# Shaping a nanobody to a bacterial phosphatase domain

How does a binder cover an oily patch of protein that has charged side chains mixed in? Hydrophobic surfaces favor being buried, while charges resist losing their water unless they find a partner. This is the problem posed by a site of helices and loops on a PPM-type phosphatase domain-containing protein from Burkholderiales. All structures and binding outcomes here are predicted by computer, and none is measured.

Target sequence: MRAAGTSVTGPAHLSDGQDGQDALALRGWRGGWIAAVADGLGSRVNSRAGARLAVQVAQQVARQLPLQADAWRDIPAREVATRIYRRWMASVPWADKASAATTLLLLVCDAQGYARVWQIGDGLVLCRLRGKVQPITPERTGFGNQTLALGVQRAWSDWHTDSFMLQDPDDLVMLMTDGVADDLAAPVLGGFTAVVHRELQQRSRRQARRWLTHELKYWATPRHADDKTVAVVFKDK

Starting nanobody (VHH): QVQLQESGGGLVQAGGSLRLSCAASGNTRGILFMGWYRQAPGKEREFVAAIFSRDVTEYADSVKGRFTISRDNAKNTVYLQMNSLKPEDTAVYYCASQSPGYWGQGTQVTVSS

Co-folded model of the target and the binder:
């Protein structure tokens, strides 16, 4: 299993001389990978810190999953989400937890390609399984403008979870913040996935990160000022 | 900023062919793909075809085998070769990049029976 990921500060935050409000954690785990991506809510004063804490907490919880494959694969998704929520709430130093509100996308993938996803809030989890590219992230329902996030929502029903197997050589999972996902209409997801996978496969770990960073830095929608974060987990050769 | 200019529309008989062009100017390095959308009267805009770097292509099911998207990197131009045209292909065709909400005037394609 290989992985690549990067987070690039958007033009709006660069003009202010501030770090971006996206966060990324990407860590090897028992021959597989843990990938976590968070997008701090732009209206919240402490959302950058909230996003950084979210990916750190998510990877800490994931690293503490049971050692045996059957045990880690069978742990209830709600239990993992509850551990992440509780630890994030305890780690946020401000009494107003909503001031640090953030989305979270977490992928845990073992060495055999068994993948589990936890999502709260916006962003896109996209997979390619046996030649079929499909979103894991559900479409938004209704006309509401309520943003789901850590620090705002408390119910288990606010999380989306899924599990699947990466079996074929071209299988992958991709986590994206809205700075990337909002520019990708459904019909182009297949071609985008294929190009990214091809470019990452032919590069070393360092070169793959550099290529991905360059592509996000020069992303051709100048009115889209948001930070851009992508993490990709894919099969080795 | 990227600017896209469409051309090549017109009136054609069913079974005929037409070639659309989309010339890009500006920062083409930041474009991962260019493509075509179409809008028939009273219908929503729909995807037709896209071409990515490394000549990866995507097609709507309704046009597969009949339409071919290609590009000329030297001219920063994307082409849509439309063969075996049907009356159902009648629409305004728009060129777009990553942000398909941006389109110009479009180019009218009319397929007569």
């Amino acid at each position: 299993m290989r992985a690549a990921g990067t987070s690039v500060t958007g033009p709006a935050h660069l003009s202010d001389g501030q770090d971006g409000q996206d966060a990324l954690a990407l860590r090897g785990w028992r021959g597989g990978w843990i990938a976590a991506v968070a997008d701090g809510l732009g209206s919240r004063v402490n959302s950058r810190a909230g996003a950084r804490l979210a990916v750190q907490v998510a990877q800490q919880v994931a690293r503490q999953l049971p050692l045996q494959a059957d045990a880690w694969r069978d742990i209830p998704a709600r239990e993992v989400a509850t551990r992440i929520y509780r630890r994030w709430m305890a780690s946020v130093p401000w009494a107003d937890k909503a001031s640090a509100a953030t989305t979270l996308l977490l992928l845990v993938c073992d060495a055999q390609g068994y993948a589990r996803v936890w999502q709260i809030g916006d962003g896109l989890v996209l997979c390619r399984l046996r030649g079929k590219v499909q979103p894991i992230t559900p479409e938004r329902t209704g006309f509401g403008n309520q943003t789901l996030a850590l620090g705002v929502q408390r119910a288990w029903s606010d999380w989306h979870t899924d599990s699947f197997m990466l079996q074929d050589p071209d299988d992958l999972v991709m986590l994206m913040t809205d700075g990337v996902a909002d520019d990708l209409a459904a019909p182009v997801l297949g071609g985008f996935t294929a190009v990214v996978h091809r470019e990452l496969q032919q590069r070393s770990r360092r070169q793959a990160r550099r290529w991905l960073t360059h592509e996000l830095k020069y992303w051709a929608t100048p009115r889209h000022a948001d930070d851009k974060t992508v993490a990709v987990v894919f099969k080795d050769k | 900023q990227v600017q896209l200019q469409e051309s090549g529309g017109g009136l054609v008989q069913a079974g005929g062919s037409l070639r659309l062009s989309c010339a890009a100017s500006g920062n083409t390095r930041g474009i991962l793909f260019m493509g075509w959308y179409r809008q028939a009267p009273g219908k929503e805009r729909e995807f037709v075809a896209a071409i990515f770097s490394r000549d990866v292509t995507e097609y709507a099911d309704s046009v597969k085998g009949r339409f071919t998207i290609s590009r000329d990197n030297a001219k920063n131009t994307v082409y849509l070769q439309m063969n075996s045209l049907k009356p159902e292909d009648t629409a305004v065709y728009y060129c777009a990049s990553q942000s398909p909400g941006y389109w110009g005037q479009g180019t009218q394609v009319t397929v007569s029976s």

Numbering runs sequentially along each chain rather than by an antibody scheme, so every residue numbered above 180 is the target's and the rest are the binder's. Each mutant is made from the best design so far and compared with it.

## Around the target's V188 and A220

Does the G30R mutant show higher predicted affinity than the starting design? No, lower. G30, in CDR1, only grazes the target's Y218, W219 and A220. With arginine there, the nanobody cannot be placed reliably, so no new contacts can be read. A long, charged side chain may be hard to accommodate where glycine has none.

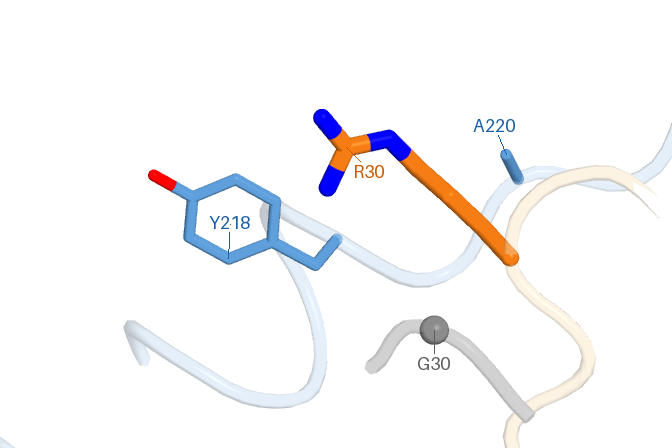
G30R beside the target's Y218 and A220, with the old side chain in gray, the new one in orange and target residues in blue. Each close-up shows one of several predicted models, with close polar atoms joined by dashes; the discussion ignores those that don't recur across predictions.

Would G30R together with F33E make the binder better? Probably not; it looks far worse. Besides replacing G30, this mutant removes the CDR1 ring that rests on the target's V188, and its placement is again uncertain. Since G30R alone costs less, F33E seems to add harm, plausibly by offering a charge to a hydrophobic partner.

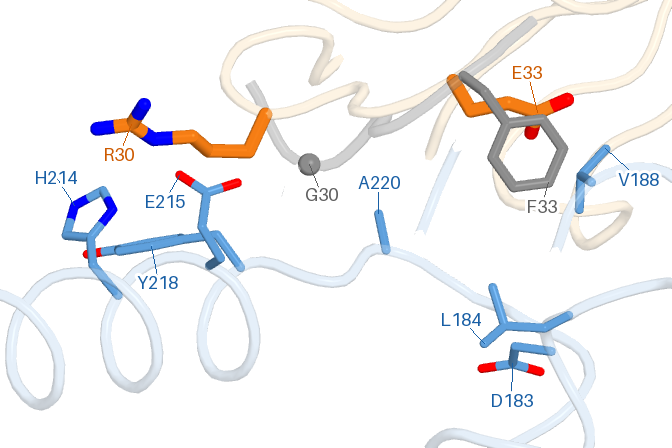
G30R and F33E with target residues including V188, Y218 and A220.

How does a mutant with A50I and Y102H fare against the target? It is predicted to fare far worse. A50 in CDR2 lies lightly against V188, and Y102 in CDR3 brushes R223. The mutant has no dependable binding position. Isoleucine might crowd V188, but the contacts do not explain the drop, and neither change is tested alone.

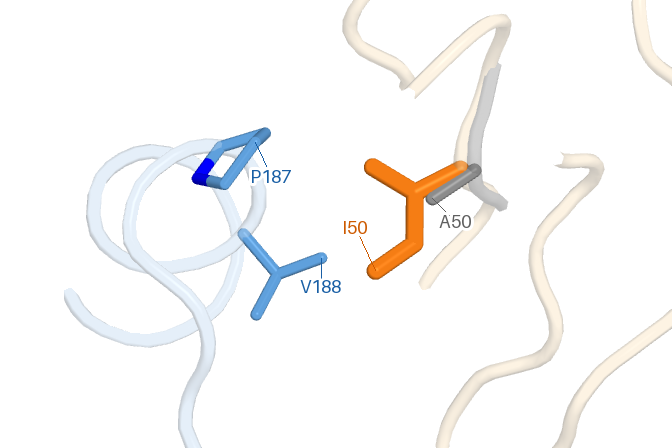
A50I near the target's P187 and V188, with the mutant laid onto the earlier design's pose.

Is predicted affinity enhanced by E58N with Q98L? No, it is greatly diminished. E58 in CDR2 lies against the target's G190 and G191 and hydrogen-bonds to the G191 backbone, while Q98 in CDR3 skims D183, W219, A220 and T221. The mutant's placement is unresolved. Shortening the hydrogen-bonding side chain could matter, as could putting leucine among polar groups.

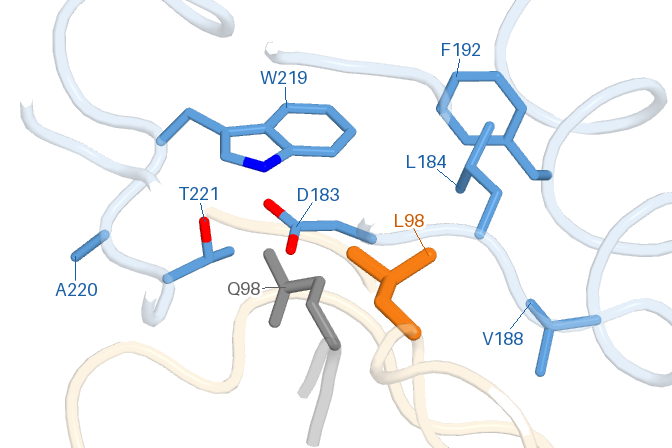
Q98L among target residues including D183, W219, A220 and T221.

Would F33S improve the binder? Probably not; it looks far worse. Serine is too small to cover V188 as phenylalanine does, and the model finds no convincing way to seat the nanobody. Together with F33E, this suggests that position 33 needs hydrophobic bulk. The starting design remains the best so far.

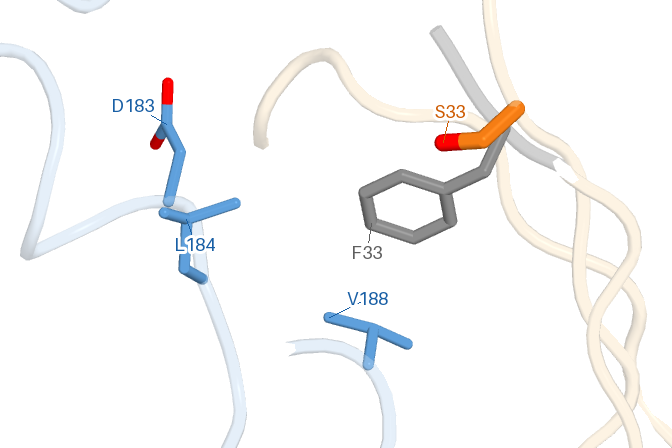
F33S near the target's D183, L184 and V188, with the mutant laid onto the earlier design's pose.

## The target's helices from F192 to E215

How does the mutant with R54Q and D55G fare? It is predicted to fare better. In CDR2, R54 forms a salt bridge with the target's E199 but also sits near the like-charged R203. Q54 hydrogen-bonds to E199 and leans on V195, so it plausibly keeps a polar partner while escaping repulsion. Position 55 has no steady target contact before or after, although glycine could alter the loop's shape, so the credit cannot be divided. Elsewhere, P100 meets D183 and E58 leaves G190. Both changes are carried forward.

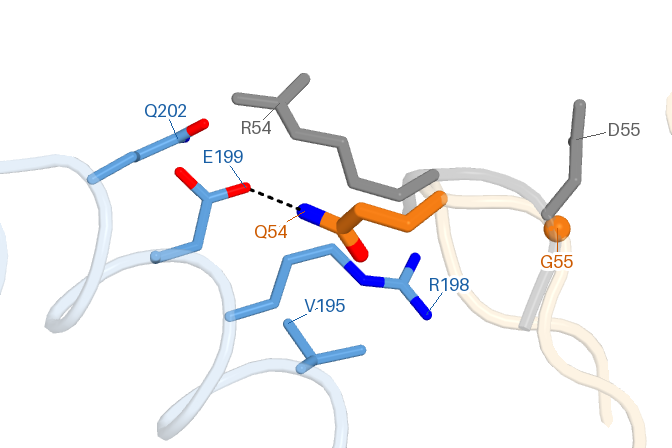
R54Q and D55G with the target's V195, R198, E199 and Q202.

Does L32F raise predicted affinity over the best design so far? Yes, it does. In that design, L32 of CDR1 rests on the target's F192. Phenylalanine keeps this contact and also reaches V195, W211, E215 and W219, while P100 gains a contact with A185. The broad, nonpolar ring appears to fill this largely aromatic hollow more completely than leucine. L32F is kept.

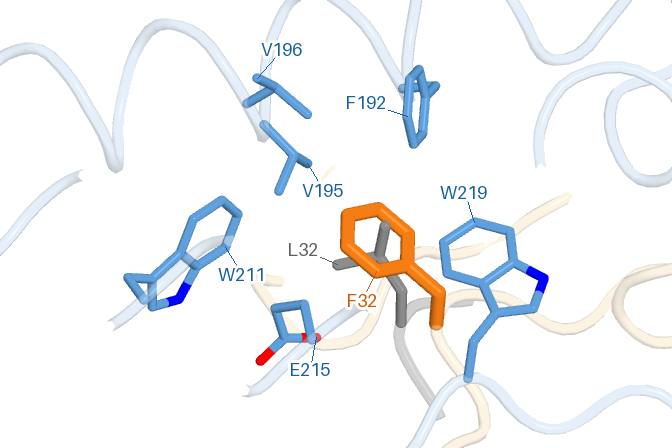
L32F among the target's F192, V195, V196, W211, E215 and W219.

Would S53R make the binder better? Probably, yes. S53 in CDR2 makes no lasting contact with the target, whereas arginine forms a salt bridge with E215. Its length and positive charge probably let it use an acidic partner beyond serine's reach. Q54 now also lies against E199 and Y102 against T221, though P100 gives up A185. S53R joins the best design so far.

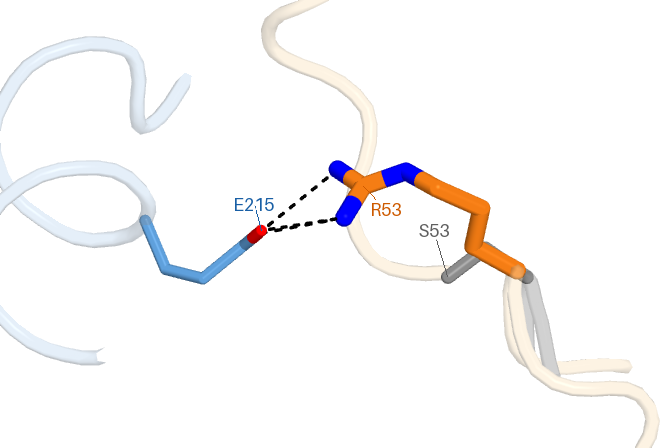
S53R and the target's E215.

## CDR1 beside the target's aromatic residues

How does F32Y compare with the best design so far? It is predicted to fare worse. Tyrosine still touches F192, V195, E215 and W219, but it loses phenylalanine's contact with W211, and Q54 slips from E199. The added hydroxyl gains no hydrogen bond to the target, so it may shift the ring or be costly to bury.

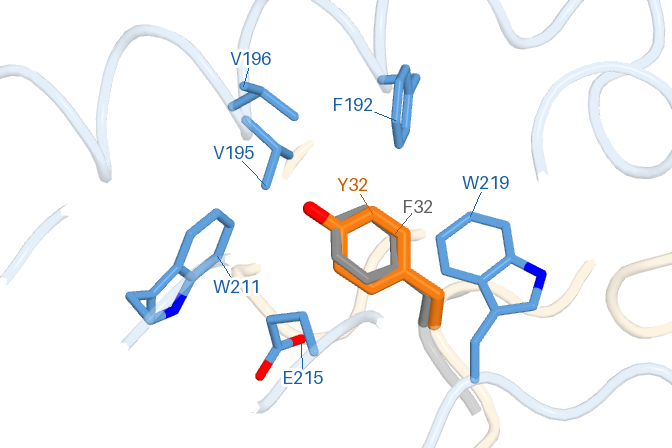
F32Y among the target's F192, V195, V196, W211, E215 and W219.

Does the G30N mutant show enhanced predicted affinity? No, diminished. In the best design so far, the G30 backbone hydrogen-bonds to the backbone of the target's A220. Asparagine loses that bond and lies against Y218 instead. The contacts of F32 with E215, F33 with L184 and Q54 with E199 also go. As G30R hints too, glycine's small size or flexibility may be what lets CDR1 approach closely.

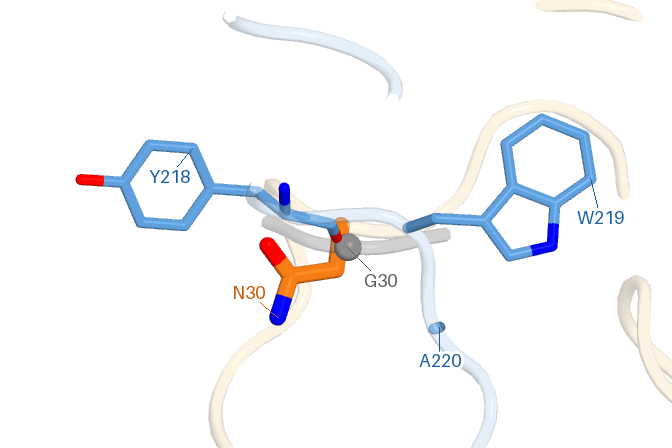
G30N beside the target's Y218, W219 and A220.

## CDR2 along the target's helices

Would Q54D make the binder better? Probably not; it looks far worse. Q54 lies against the target's V195 and E199. Aspartate keeps V195 and forms a salt bridge with R198, but leaves E199, and Y102 loses T221. Repulsion from E199 may outweigh the new pairing. With both charges nearby on the target, a neutral side chain seems the better compromise.

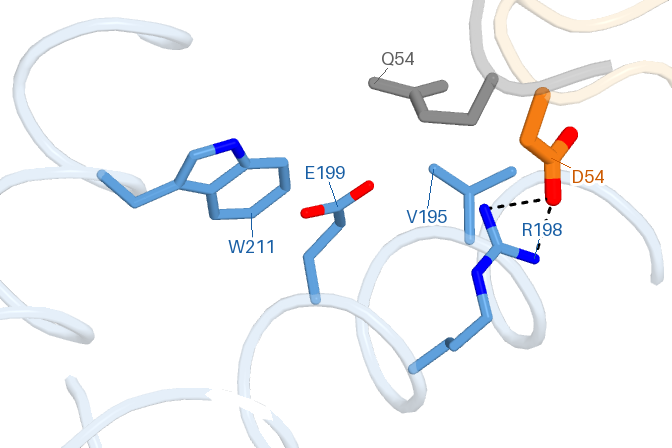
Q54D with the target's V195, R198, E199 and W211.

How does a mutant combining F52L and S99L fare? It is predicted to fare far worse. F52 spans the target's V188, G191, F192 and V195, whereas leucine reaches only G191 and F192. In CDR3, the backbone hydrogen bond between S99 and D183 gives way to a simple contact from L99. Q54 gains a hydrogen bond to R198, but F32 loses W211 and E215, and F33 loses L184. Either change could contribute to the decline.

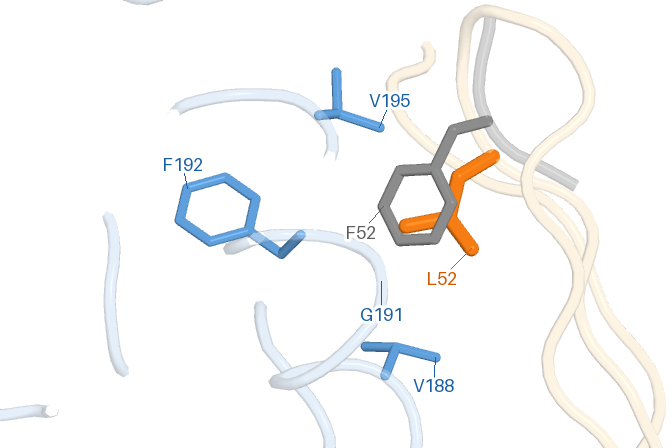
F52L against the target's V188, G191, F192 and V195.

Is predicted affinity enhanced when F52L is paired with V56Y? No, it is diminished. L52 again misses V188 and V195. V56 sits on G191 and V195, while tyrosine shifts to A194, V195 and R198 and hydrogen-bonds to R198. F32 and F33 lose the same contacts as in the previous mutant. This repetition suggests that the F52 ring helps seat CDR1, although F52L is never tested alone.

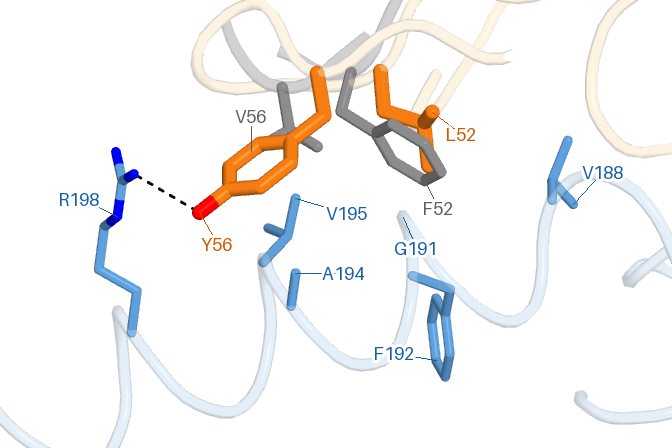
F52L and V56Y with the target's V188, G191, F192, A194, V195 and R198.

Would E58R improve the binder? Probably not; it looks worse. Arginine still touches the target's G191 but loses glutamate's hydrogen bond to its backbone, perhaps because a side chain that donates hydrogen bonds replaces one that accepts them. S99 trades its backbone bond with D183 for other hydrogen bonds to D183 and T221, and P100 regains A185. Meanwhile, F32 loses E215 and Q54 loses V195, so the effects spread across the interface.

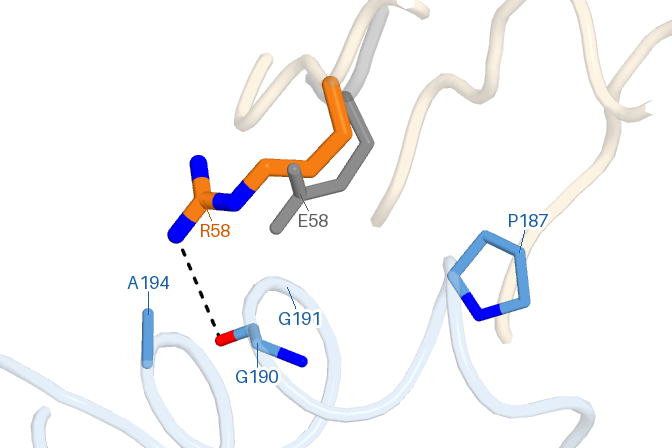
E58R near the target's P187, G190, G191 and A194.

How does R53N fare against the target? It is predicted to fare worse. The salt bridge to E215 disappears, asparagine finds no steady contact in its place, and Y102 loses T221. Like the original serine, asparagine is short and neutral, which supports the idea that this position needs reach and charge.

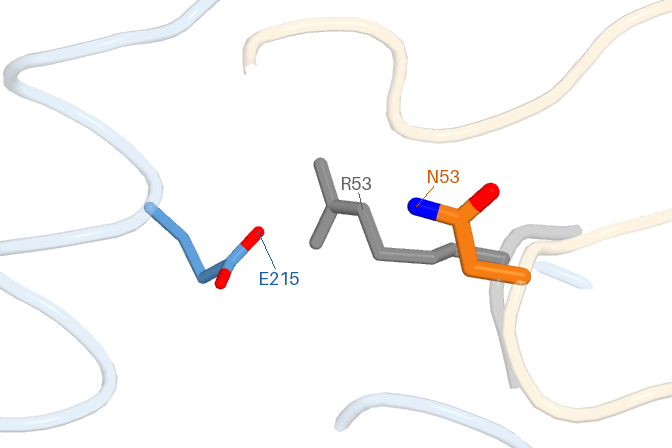
R53N and the target's E215.

Does R53H show higher predicted affinity than the best design so far? No, much lower. Histidine is shorter than arginine and mostly uncharged at neutral pH. It too loses the E215 salt bridge without making a replacement contact, and Y102 again leaves T221. The contacts do not explain why the penalty is so large.

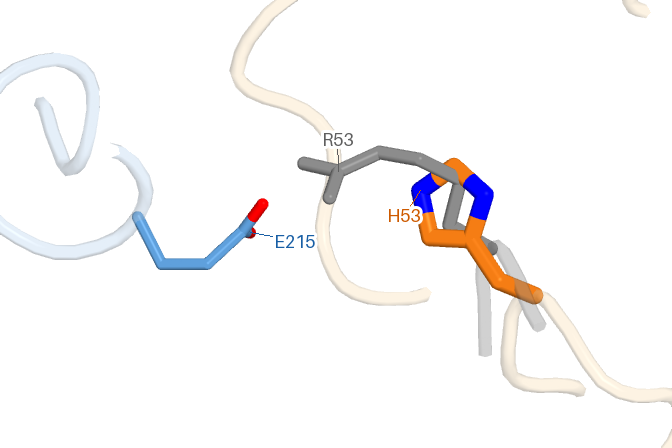
R53H and the target's E215.

## The whole interface

The best design overall carries L32F, S53R, R54Q and D55G. It is predicted to bind far better than the starting nanobody, and its interface is modelled with confidence.

Final sequence: QVQLQESGGGLVQAGGSLRLSCAASGNTRGIFFMGWYRQAPGKEREFVAAIFRQGVTEYADSVKGRFTISRDNAKNTVYLQMNSLKPEDTAVYYCASQSPGYWGQGTQVTVSS

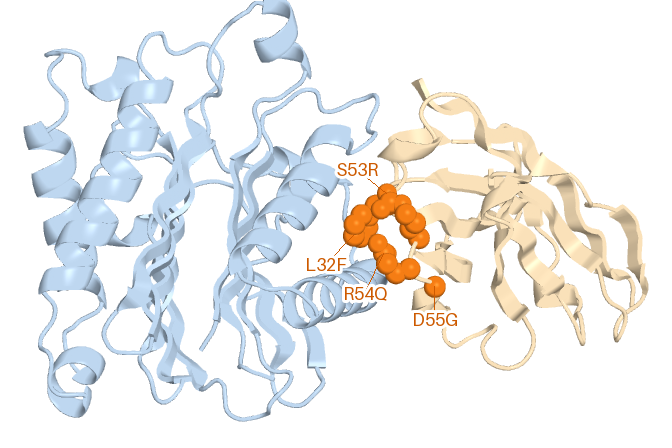
The final complex, with the target in pale blue, the binder in pale orange and the side chains that differ from the start as orange spheres.

What does this target want from a binder? The predictions favor a core of phenylalanines: F32 in the hollow formed by F192, V195, W211 and W219, F33 on L184 and V188, and probably F52 across the helix from V188 to V195. The framework's F47 extends this surface onto P187.

Around that core, they favor a long, positive side chain at 53 to pair with E215, neutral glutamine at 54 beside E199, and glutamate at 58 to bond with the G191 backbone. Glycine at 30 appears to permit the backbone bond to A220, and S99 makes a similar bond to D183.

The predictions argue against a hydroxyl on the ring at 32, a small or charged residue at 33, a larger residue at 30, a shorter, neutral one at 53, aspartate at 54 and arginine at 58. A new salt bridge or hydrogen bond does not guarantee a predicted gain, especially when neighboring contacts are lost with it.